# Side-chain replacements in a nanobody modelled against DNA topoisomerase I

The starting design is a 117-residue nanobody that lies across helices and loops of a Flavobacteriaceae DNA topoisomerase I, using all three CDRs and part of its framework.

Target sequence, possibly a single domain: MKRVGTCPICNKGELLEFEDKFQCNFVENNKQLCNFFIYKSYSKKIITPEMLFDLLHNYETKIYSDFVDDKGEKFEAALKIVHGYINYKFGNQIVDNVKCVNCDGEILRTKQGWGCENYFNRKCGMFIYRSYNGTVMTEDIVRLLVTGNYTPFLNFTSKQGINFQAKLFVNDSTFQVQFDYSLGDCPKCSGTVLKMEKFFGCTNYLSDIKCDFIIWPSIFDYNLSFIDVEILLRGDQTDVKSFRWKDKNFEGRLSLDENFKCKVS

Starting nanobody: EVQLVESGGGLVQPGRSLTLSCAASGFDFEYDDMGWYRQAPGKQRELVAAIILSFTNYADSVKGRFTISRDNAKNSIYLQMNSLRPEDTALYYCAAHRRKRNSKTYWGQGTQVTVSS

Structure prediction before any mutation:
């Protein structure tokens, strides 16, 4: 068996060449005590003597551009040793200045979407598809999602062709991207205000608490935006809006009064 | 300790420009919803502009005249105010809202902008 060099993990065994890999031979009392190995090929790239030397002495290679994934797409990476295993170190696919909230890994942009590097190394579930309900995920949306933040309200289209607005977030247990319809804290109770079918209402409206906080979606022929509602829920006043009542036009600003009713002033 | 410090206010003539700055300390605001608010005497506070990453939102009365921007390296946001009008006179506040569950809003102390001839 051909010796390739001293094992970089245990420093006691030698890597021996087999048909498909280089395997550490460290045994004691007929027990294999080091399981480190290097395959002869990764993503259809055959390990060169230079790569093998770099792994054994530097624990990582330089970046190569001729790796081929399961879909037949070329990608750039180095190989590196991480906790006794060979991992990819991705270079040109990395989204700069962002880390995965789950595992602190780099975020990679790929043809199918964006994912934590440890998703591709099968150690993290963080992956964001290219689009959801007809809306393309931009890099900034992805930055919010992979860091555990909610997006702004975005526009989506249902399977029935109905337009709707929601925020996105990643469920930290399932890594599924989910819709969030919340507009803010209820000013009357501990509940949350959502867009409901006919109004903006507190989540405790239909609960045992029976909170009666409501904002109607139209006042004097003006249709409130989600941003208007967010402003009102913060206790702030909107910008000047145009209203109509009984054939008279007038201008004013929306706010909540002391009884939590929407008023024009 | 979280602090937001506004600067750049002053007295200006109508039609002129000002740039407001807000420096954050005690936290990194990169993924927060940052904004400028204003309160004129006798009025309630109103949103002027907000920014999260590259997403911006403006009050209708300032669209085309005001521009919000951010510099993450300086942990700061800015409000470029062009074509100022007397109705822009107000105390301008910087605010940060954390976009995580159960977050609260942090406010600066404000910087006065007065537009008069």
């Amino acid at each position: 068996m051909k010796r390739v060099g001293t094992c970089p993990i245990c420093n006691k065994g030698e890597l021996l060449e087999f048909e498909d890999k280089f395997q550490c031979n460290f045994v004691e009392n007929n027990k294999q005590l080091c399981n480190f190995f290097i395959y002869k090929s990764y993503s259809k790239k055959i390990i060169t003597p230079e790569m093998l030397f770099d792994l054994l002495h530097n624990y990582e290679t330089k970046i190569y551009s001729d790796f081929v994934d399961d879909k037949g797409e070329k990608f750039e990476a180095a190989l590196k040793i991480v906790h006794g295993y060979i991992n990819y170190k991705f270079g040109n696919q990395i989204v700069d200045n962002v880390k995965c909230v789950n595992c602190d890994g780099e975020i990679l942009r790929t043809k199918q979407g964006w994912g934590c590097e440890n998703y591709f190394n099968r150690k993290c579930g963080m992956f964001i598809y290219r689009s959801y309900n007809g809306t393309v995920m931009t890099e900034d949306i992805v930055r919010l999602l992979v860091t555990g933040n909610y997006t702004p309200f975005l526009n989506f289209t249902s399977k029935q062709g109905i337009n709707f607005q929601a925020k996105l977030f990643v469920n930290d247990s399932t890594f599924q991207v989910q819709f969030d319809y919340s507009l803010g804290d209820c000013p009357k109770c501990s509940g949350t205000v959502l867009k409901m079918e006919k109004f903006f209402g507190c989540t405790n409206y239909l609960s045992d608490i029976k909170c009666d906080f409501i904002i109607w979606p139209s006042i004097f022929d003006y249709n409130l935006s989600f941003i208007d509602v967010e402003i009102l829920l913060r206790g702030d006043q909107t910008d000047v809006k145009s209203f109509r009542w009984k054939d008279k036009n007038f201008e004013g600003r929306l706010s909540l009064d002391e009884n939590f009713k929407c008023k024009v002033s | 300790e979280v602090q937001l410090v506004e600067s750049g206010g002053g007295l200006v003539q109508p039609g002129r420009s000002l740039t407001l700055s807000c420096a954050a300390s005690g936290f990194d605001f990169e993924y927060d919803d940052m904004g400028w608010y204003r309160q004129a005497p006798g009025k309630q506070r109103e949103l002027v502009a907000a920014i999260i990453l590259s997403f911006t939102n403006y009050a209708d009365s300032v669209k085309g005249r005001f521009t919000i921007s951010r510099d993450n390296a300086k942990n700061s946001i800015y409000l470029q105010m062009n074509s100022l009008r007397p109705e822009d006179t107000a105390l301008y506040y910087c605010a940060a809202h954390r976009r995580k569950r159960n977050s609260k809003t942090y406010w600066g102390q404000g910087t006065q902008v007065t537009v008069s001839s």

Numbering is sequential along each chain and follows no antibody scheme. CDR1 and CDR2 meet the target helix bearing D140 and L144, while CDR3 follows the loop around target Y150. The framework covers a second patch, around target R234 to D239.

All structures and binding effects here are computed, and would take experiments to confirm. Each round alters the reference, meaning the best design so far.

## 1. R99F

In CDR3, R99 hydrogen-bonds to the backbone of target Y150 and T151. With phenylalanine there, the design comes out behind in the prediction. It has no reliable pose, but a rigid ring may fit this loop less well than a flexible chain.

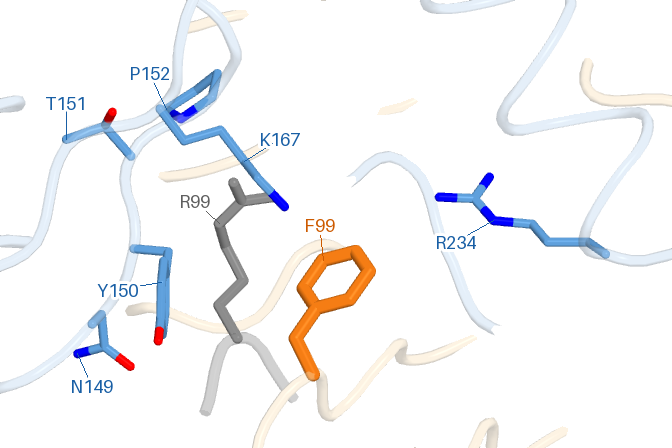
R99F overlaid on the reference pose near target Y150, T151 and P152, with the old side chain gray, the new one orange and target residues blue. Only one of the repeated predictions is pictured each time, with dashes for its possible hydrogen bonds; a bond that most other predictions lack is treated as absent in the text.

## 2. D33W

D33 in CDR1 only grazes target R234. Tryptophan is expected to reduce affinity. Its contacts are uncertain; added bulk or the loss of a negative charge near arginine could be responsible.

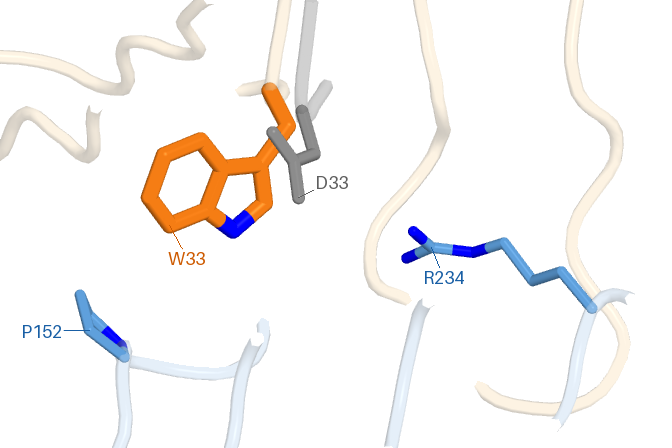
D33W beside target P152 and R234.

## 3. Y31D and K100R

Y31 in CDR1 rests against target R143, L144 and T147, and K100 in CDR3 hydrogen-bonds to the T147 backbone. The double replacement falls behind in the prediction, without a dependable pose. Lost aromatic packing is a plausible cause, although the two effects cannot be separated.

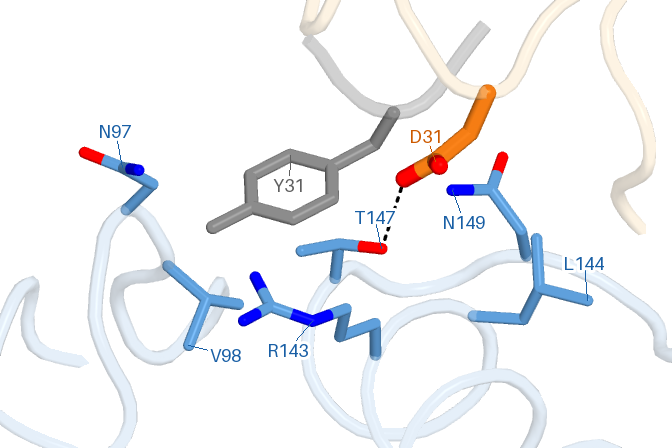
Y31D with target R143, L144 and T147.

## 4. D33R and F55Y

Binder D33 lies at the edge of target R234, while F55 in CDR2 sits against target D140, I141 and P152. Together, the replacements are expected to weaken binding. The complex is poorly defined, leaving either repulsion between arginines or an awkwardly placed tyrosine hydroxyl as a possible reason.

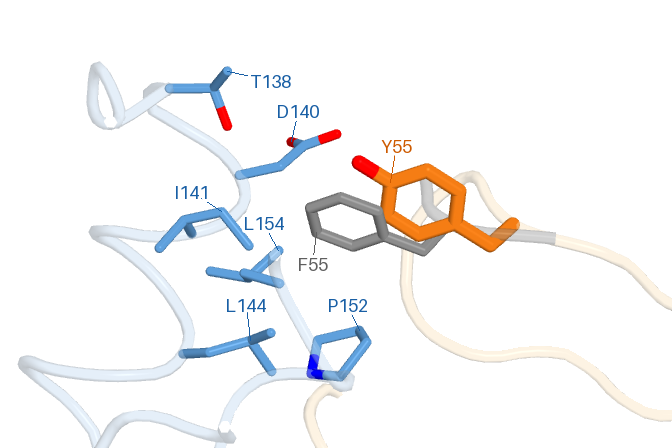
F55Y among target D140, I141 and P152.

## 5. R99Q

Glutamine replaces the arginine that bonds to the main chain of target Y150 and T151. The prediction puts this variant behind the reference and cannot place it with confidence. A shorter polar side chain may cover the loop less effectively.

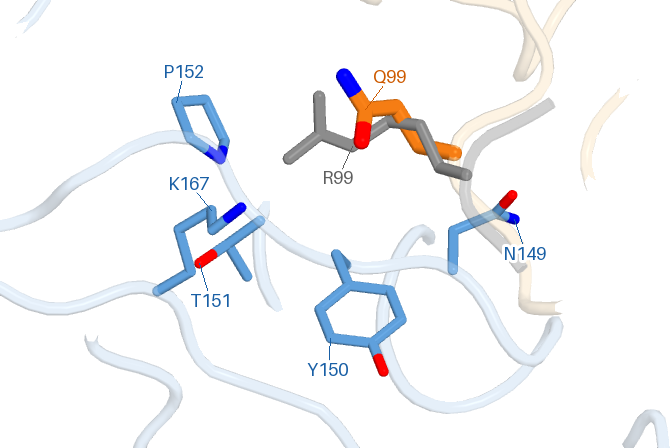
R99Q alongside target Y150 and T151.

## 6. R99M

The same arginine, with its bonds to target Y150 and T151, becomes methionine. Predicted affinity is about unchanged, and the starting design remains the reference. M99 keeps the backbone-to-backbone bond with target Y150 and packs against N149 and Y150. Set beside phenylalanine and glutamine, this suggests that a long, flexible chain suits the site, with nonpolar packing able to offset lost hydrogen bonds.

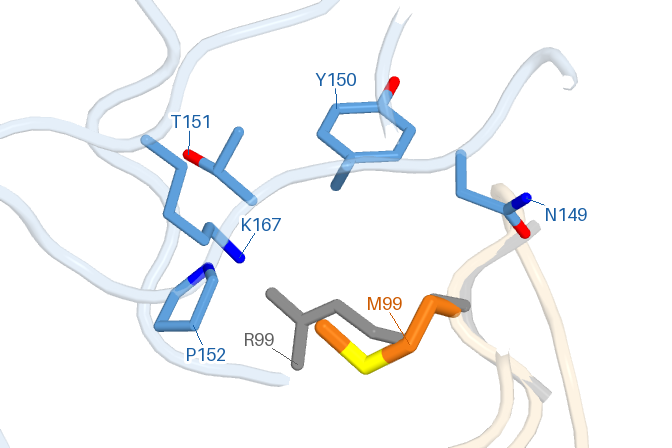
R99M next to target N149 and Y150.

## 7. I52L

I52 in CDR2 leans on target L144. The leucine variant comes out far ahead in the prediction and becomes the reference. L52 touches both L144 and P152 of the target, probably because moving the branch outward along the side chain fits this nonpolar patch better. Elsewhere, binder Q44 gains a backbone hydrogen bond to target Q237, while binder D60 loses its salt bridge with target K241 and approaches the like-charged D239.

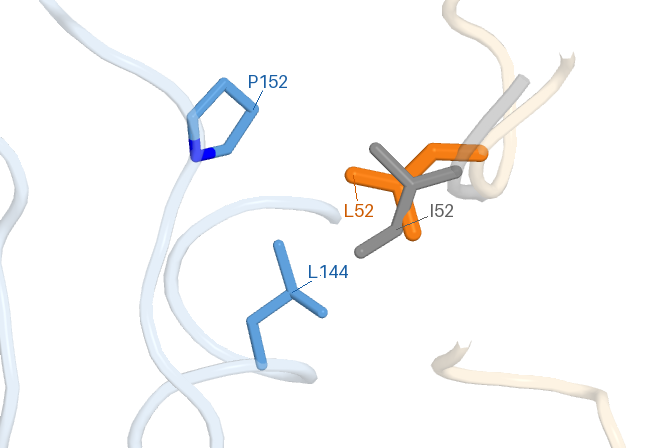
I52L with target L144 and P152.

## 8. H97E

H97 in CDR3 lies against target R234. Glutamate is expected to enhance affinity, and it joins L52 in the reference. E97 forms a salt bridge with that arginine, so charge pairing is the likely benefit. Binder K100 also picks up packing against target G148, and binder R99 comes near the positive target K167.

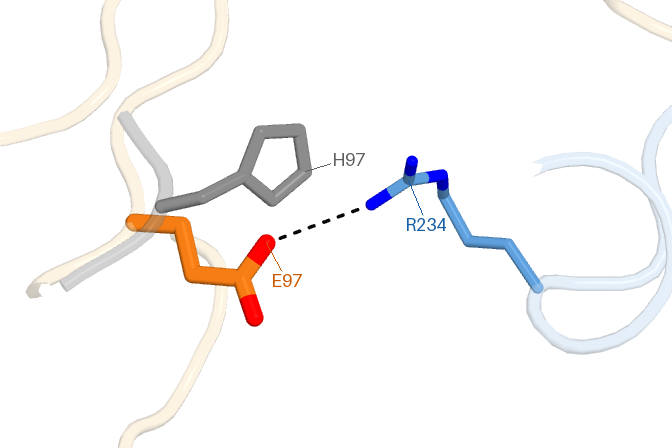
H97E facing target R234.

## 9. L53N

In CDR2, L53 covers target D140 and L144. A large drop in affinity is predicted for asparagine. No trustworthy pose emerges, but a small polar amide presumably cannot reproduce leucine's packing on the helix.

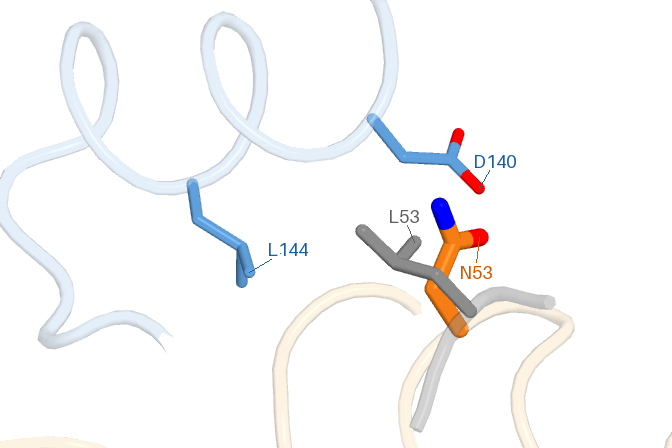
L53N overlaid on the reference pose beside target D140 and L144.

## 10. F55I and A59K

Both positions belong to CDR2: F55 contacts target D140, I141 and P152, and A59 touches target D239. This pair lands far behind in the prediction, with its placement unresolved. Isoleucine's early branch may fit poorly, or lysine may crowd a site that holds alanine; neither is tested alone.

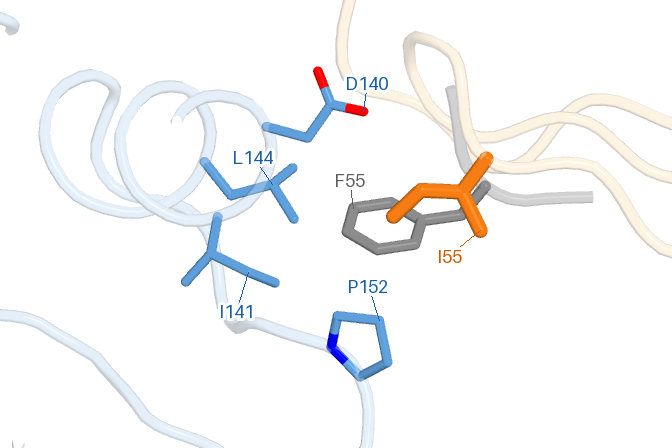
F55I near target D140, I141 and P152.

## 11. A59R

Arginine takes the place of the alanine resting on target D239. It is expected to reduce affinity sharply. R59 forms a salt bridge with D239 but also approaches the positive target R253. Meanwhile, binder Y37 loses its hydrogen bond to target R234, and binder R45 loses its packing and salt bridge with target D236. The new charge pair seems to come at the cost of the framework's wider fit.

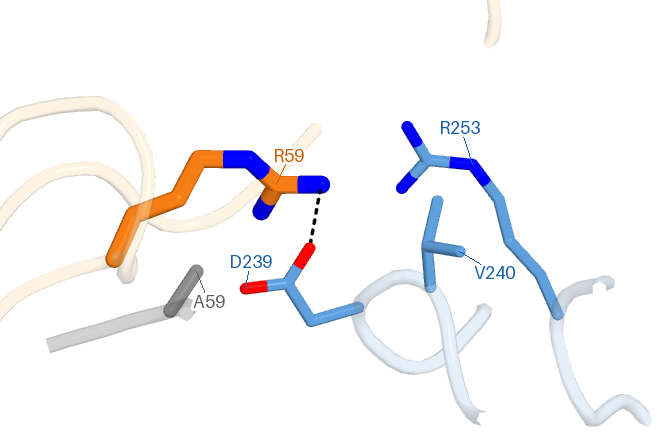
A59R with target D239, V240 and R253.

## 12. Y31S and F55I

Binder Y31 lies over target R143, L144 and T147, and binder F55 over target D140, I141 and P152. Replacing both leaves the design far behind in the prediction. Its binding mode is unclear. Removing two rings probably strips packing from the helix, though the share due to each is unknown.

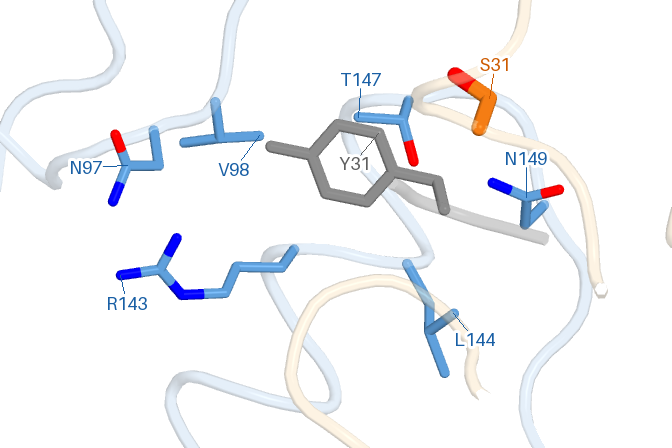
Y31S beside target R143, L144 and T147.

## 13. L53Y

Tyrosine replaces the leucine that contacts target D140 and L144. Modelled binding is much weaker, and no convincing pose is found. Since asparagine also fares badly, the site appears to prefer a medium-sized aliphatic side chain.

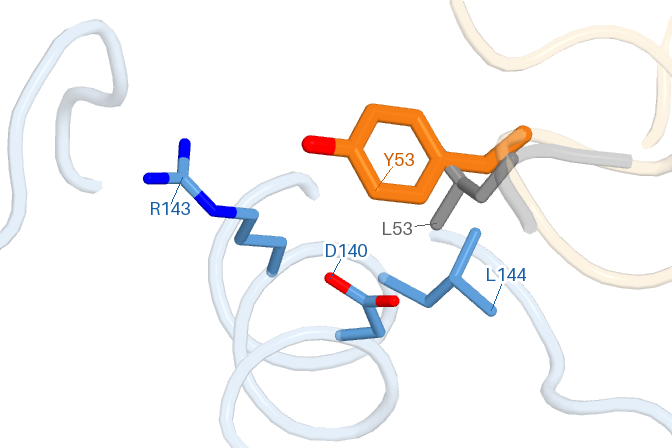
L53Y near target D140, R143 and L144.

## 14. F55M and N57Y

Within CDR2, F55 meets target D140, I141 and P152, while N57 just brushes target I227. The pair comes out ahead in the prediction, and both replacements enter the reference. M55 retains contact with target I141 and P152, and Y57 packs against target I227. Binder R99 now touches target P152 and is no longer close to K167. Methionine's flexibility, tyrosine's broader surface or both could explain the gain.

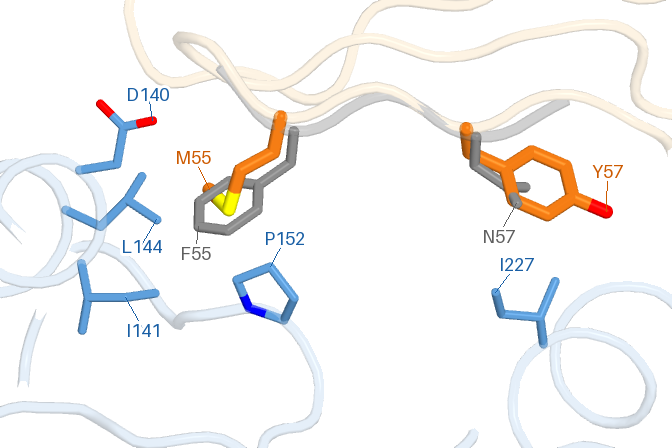
F55M and N57Y with target I141, P152 and I227.

## 15. K100L

K100 in CDR3 hydrogen-bonds to the backbone of target T147 and G148 and rests against G148. Leucine is expected to reduce affinity greatly, so the reference stands. L100 only skims target G148, N149 and Y150, although binder R101 gains packing on Y150. The likely cost is the loss of lysine's amino group, which can donate hydrogen bonds to backbone carbonyls.

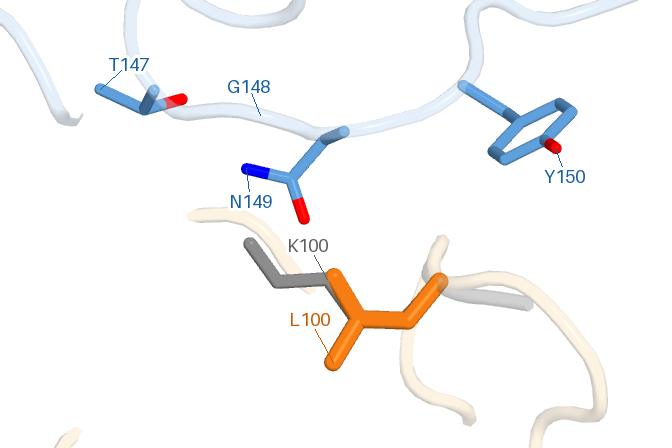
K100L along target T147, G148, N149 and Y150.

## The final design and what the target favors

The best design carries I52L, F55M, N57Y and H97E. It comes out far ahead of the start in the prediction, with a confidently modelled interface.

Final nanobody: EVQLVESGGGLVQPGRSLTLSCAASGFDFEYDDMGWYRQAPGKQRELVAAILLSMTYYADSVKGRFTISRDNAKNSIYLQMNSLRPEDTALYYCAAERRKRNSKTYWGQGTQVTVSS

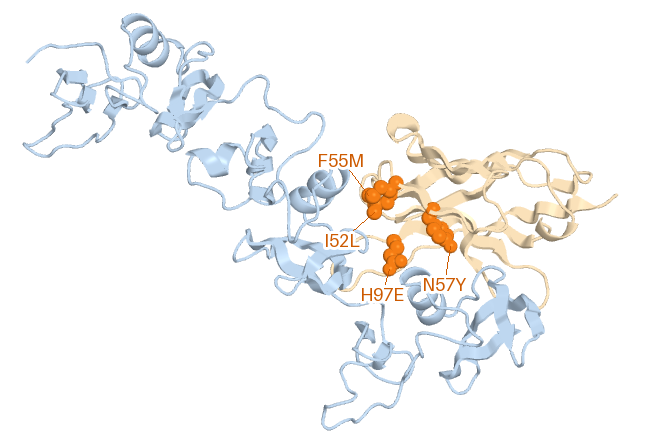
The final complex, with the target pale blue, the binder pale orange and side chains that differ from the start as orange spheres.

Around target L144 and P152, the predictions favor closely fitted nonpolar side chains: leucine at binder positions 52 and 53, with Y31 retained and M55 accompanied by Y57, which reaches target I227. The evidence for positions 31, 55 and 57 comes only from paired replacements.

In CDR3, they favor glutamate at 97 opposite target R234, a long flexible arginine or methionine at 99, and lysine at 100 to bond with the target backbone. Keeping alanine at 59 appears to preserve the polar contacts of framework residues Y37 and R45.

The predictions argue against asparagine or tyrosine at 53, tryptophan at 33, phenylalanine or glutamine at 99, and leucine at 100. They also disfavor arginine at 59, even though it gains a salt bridge.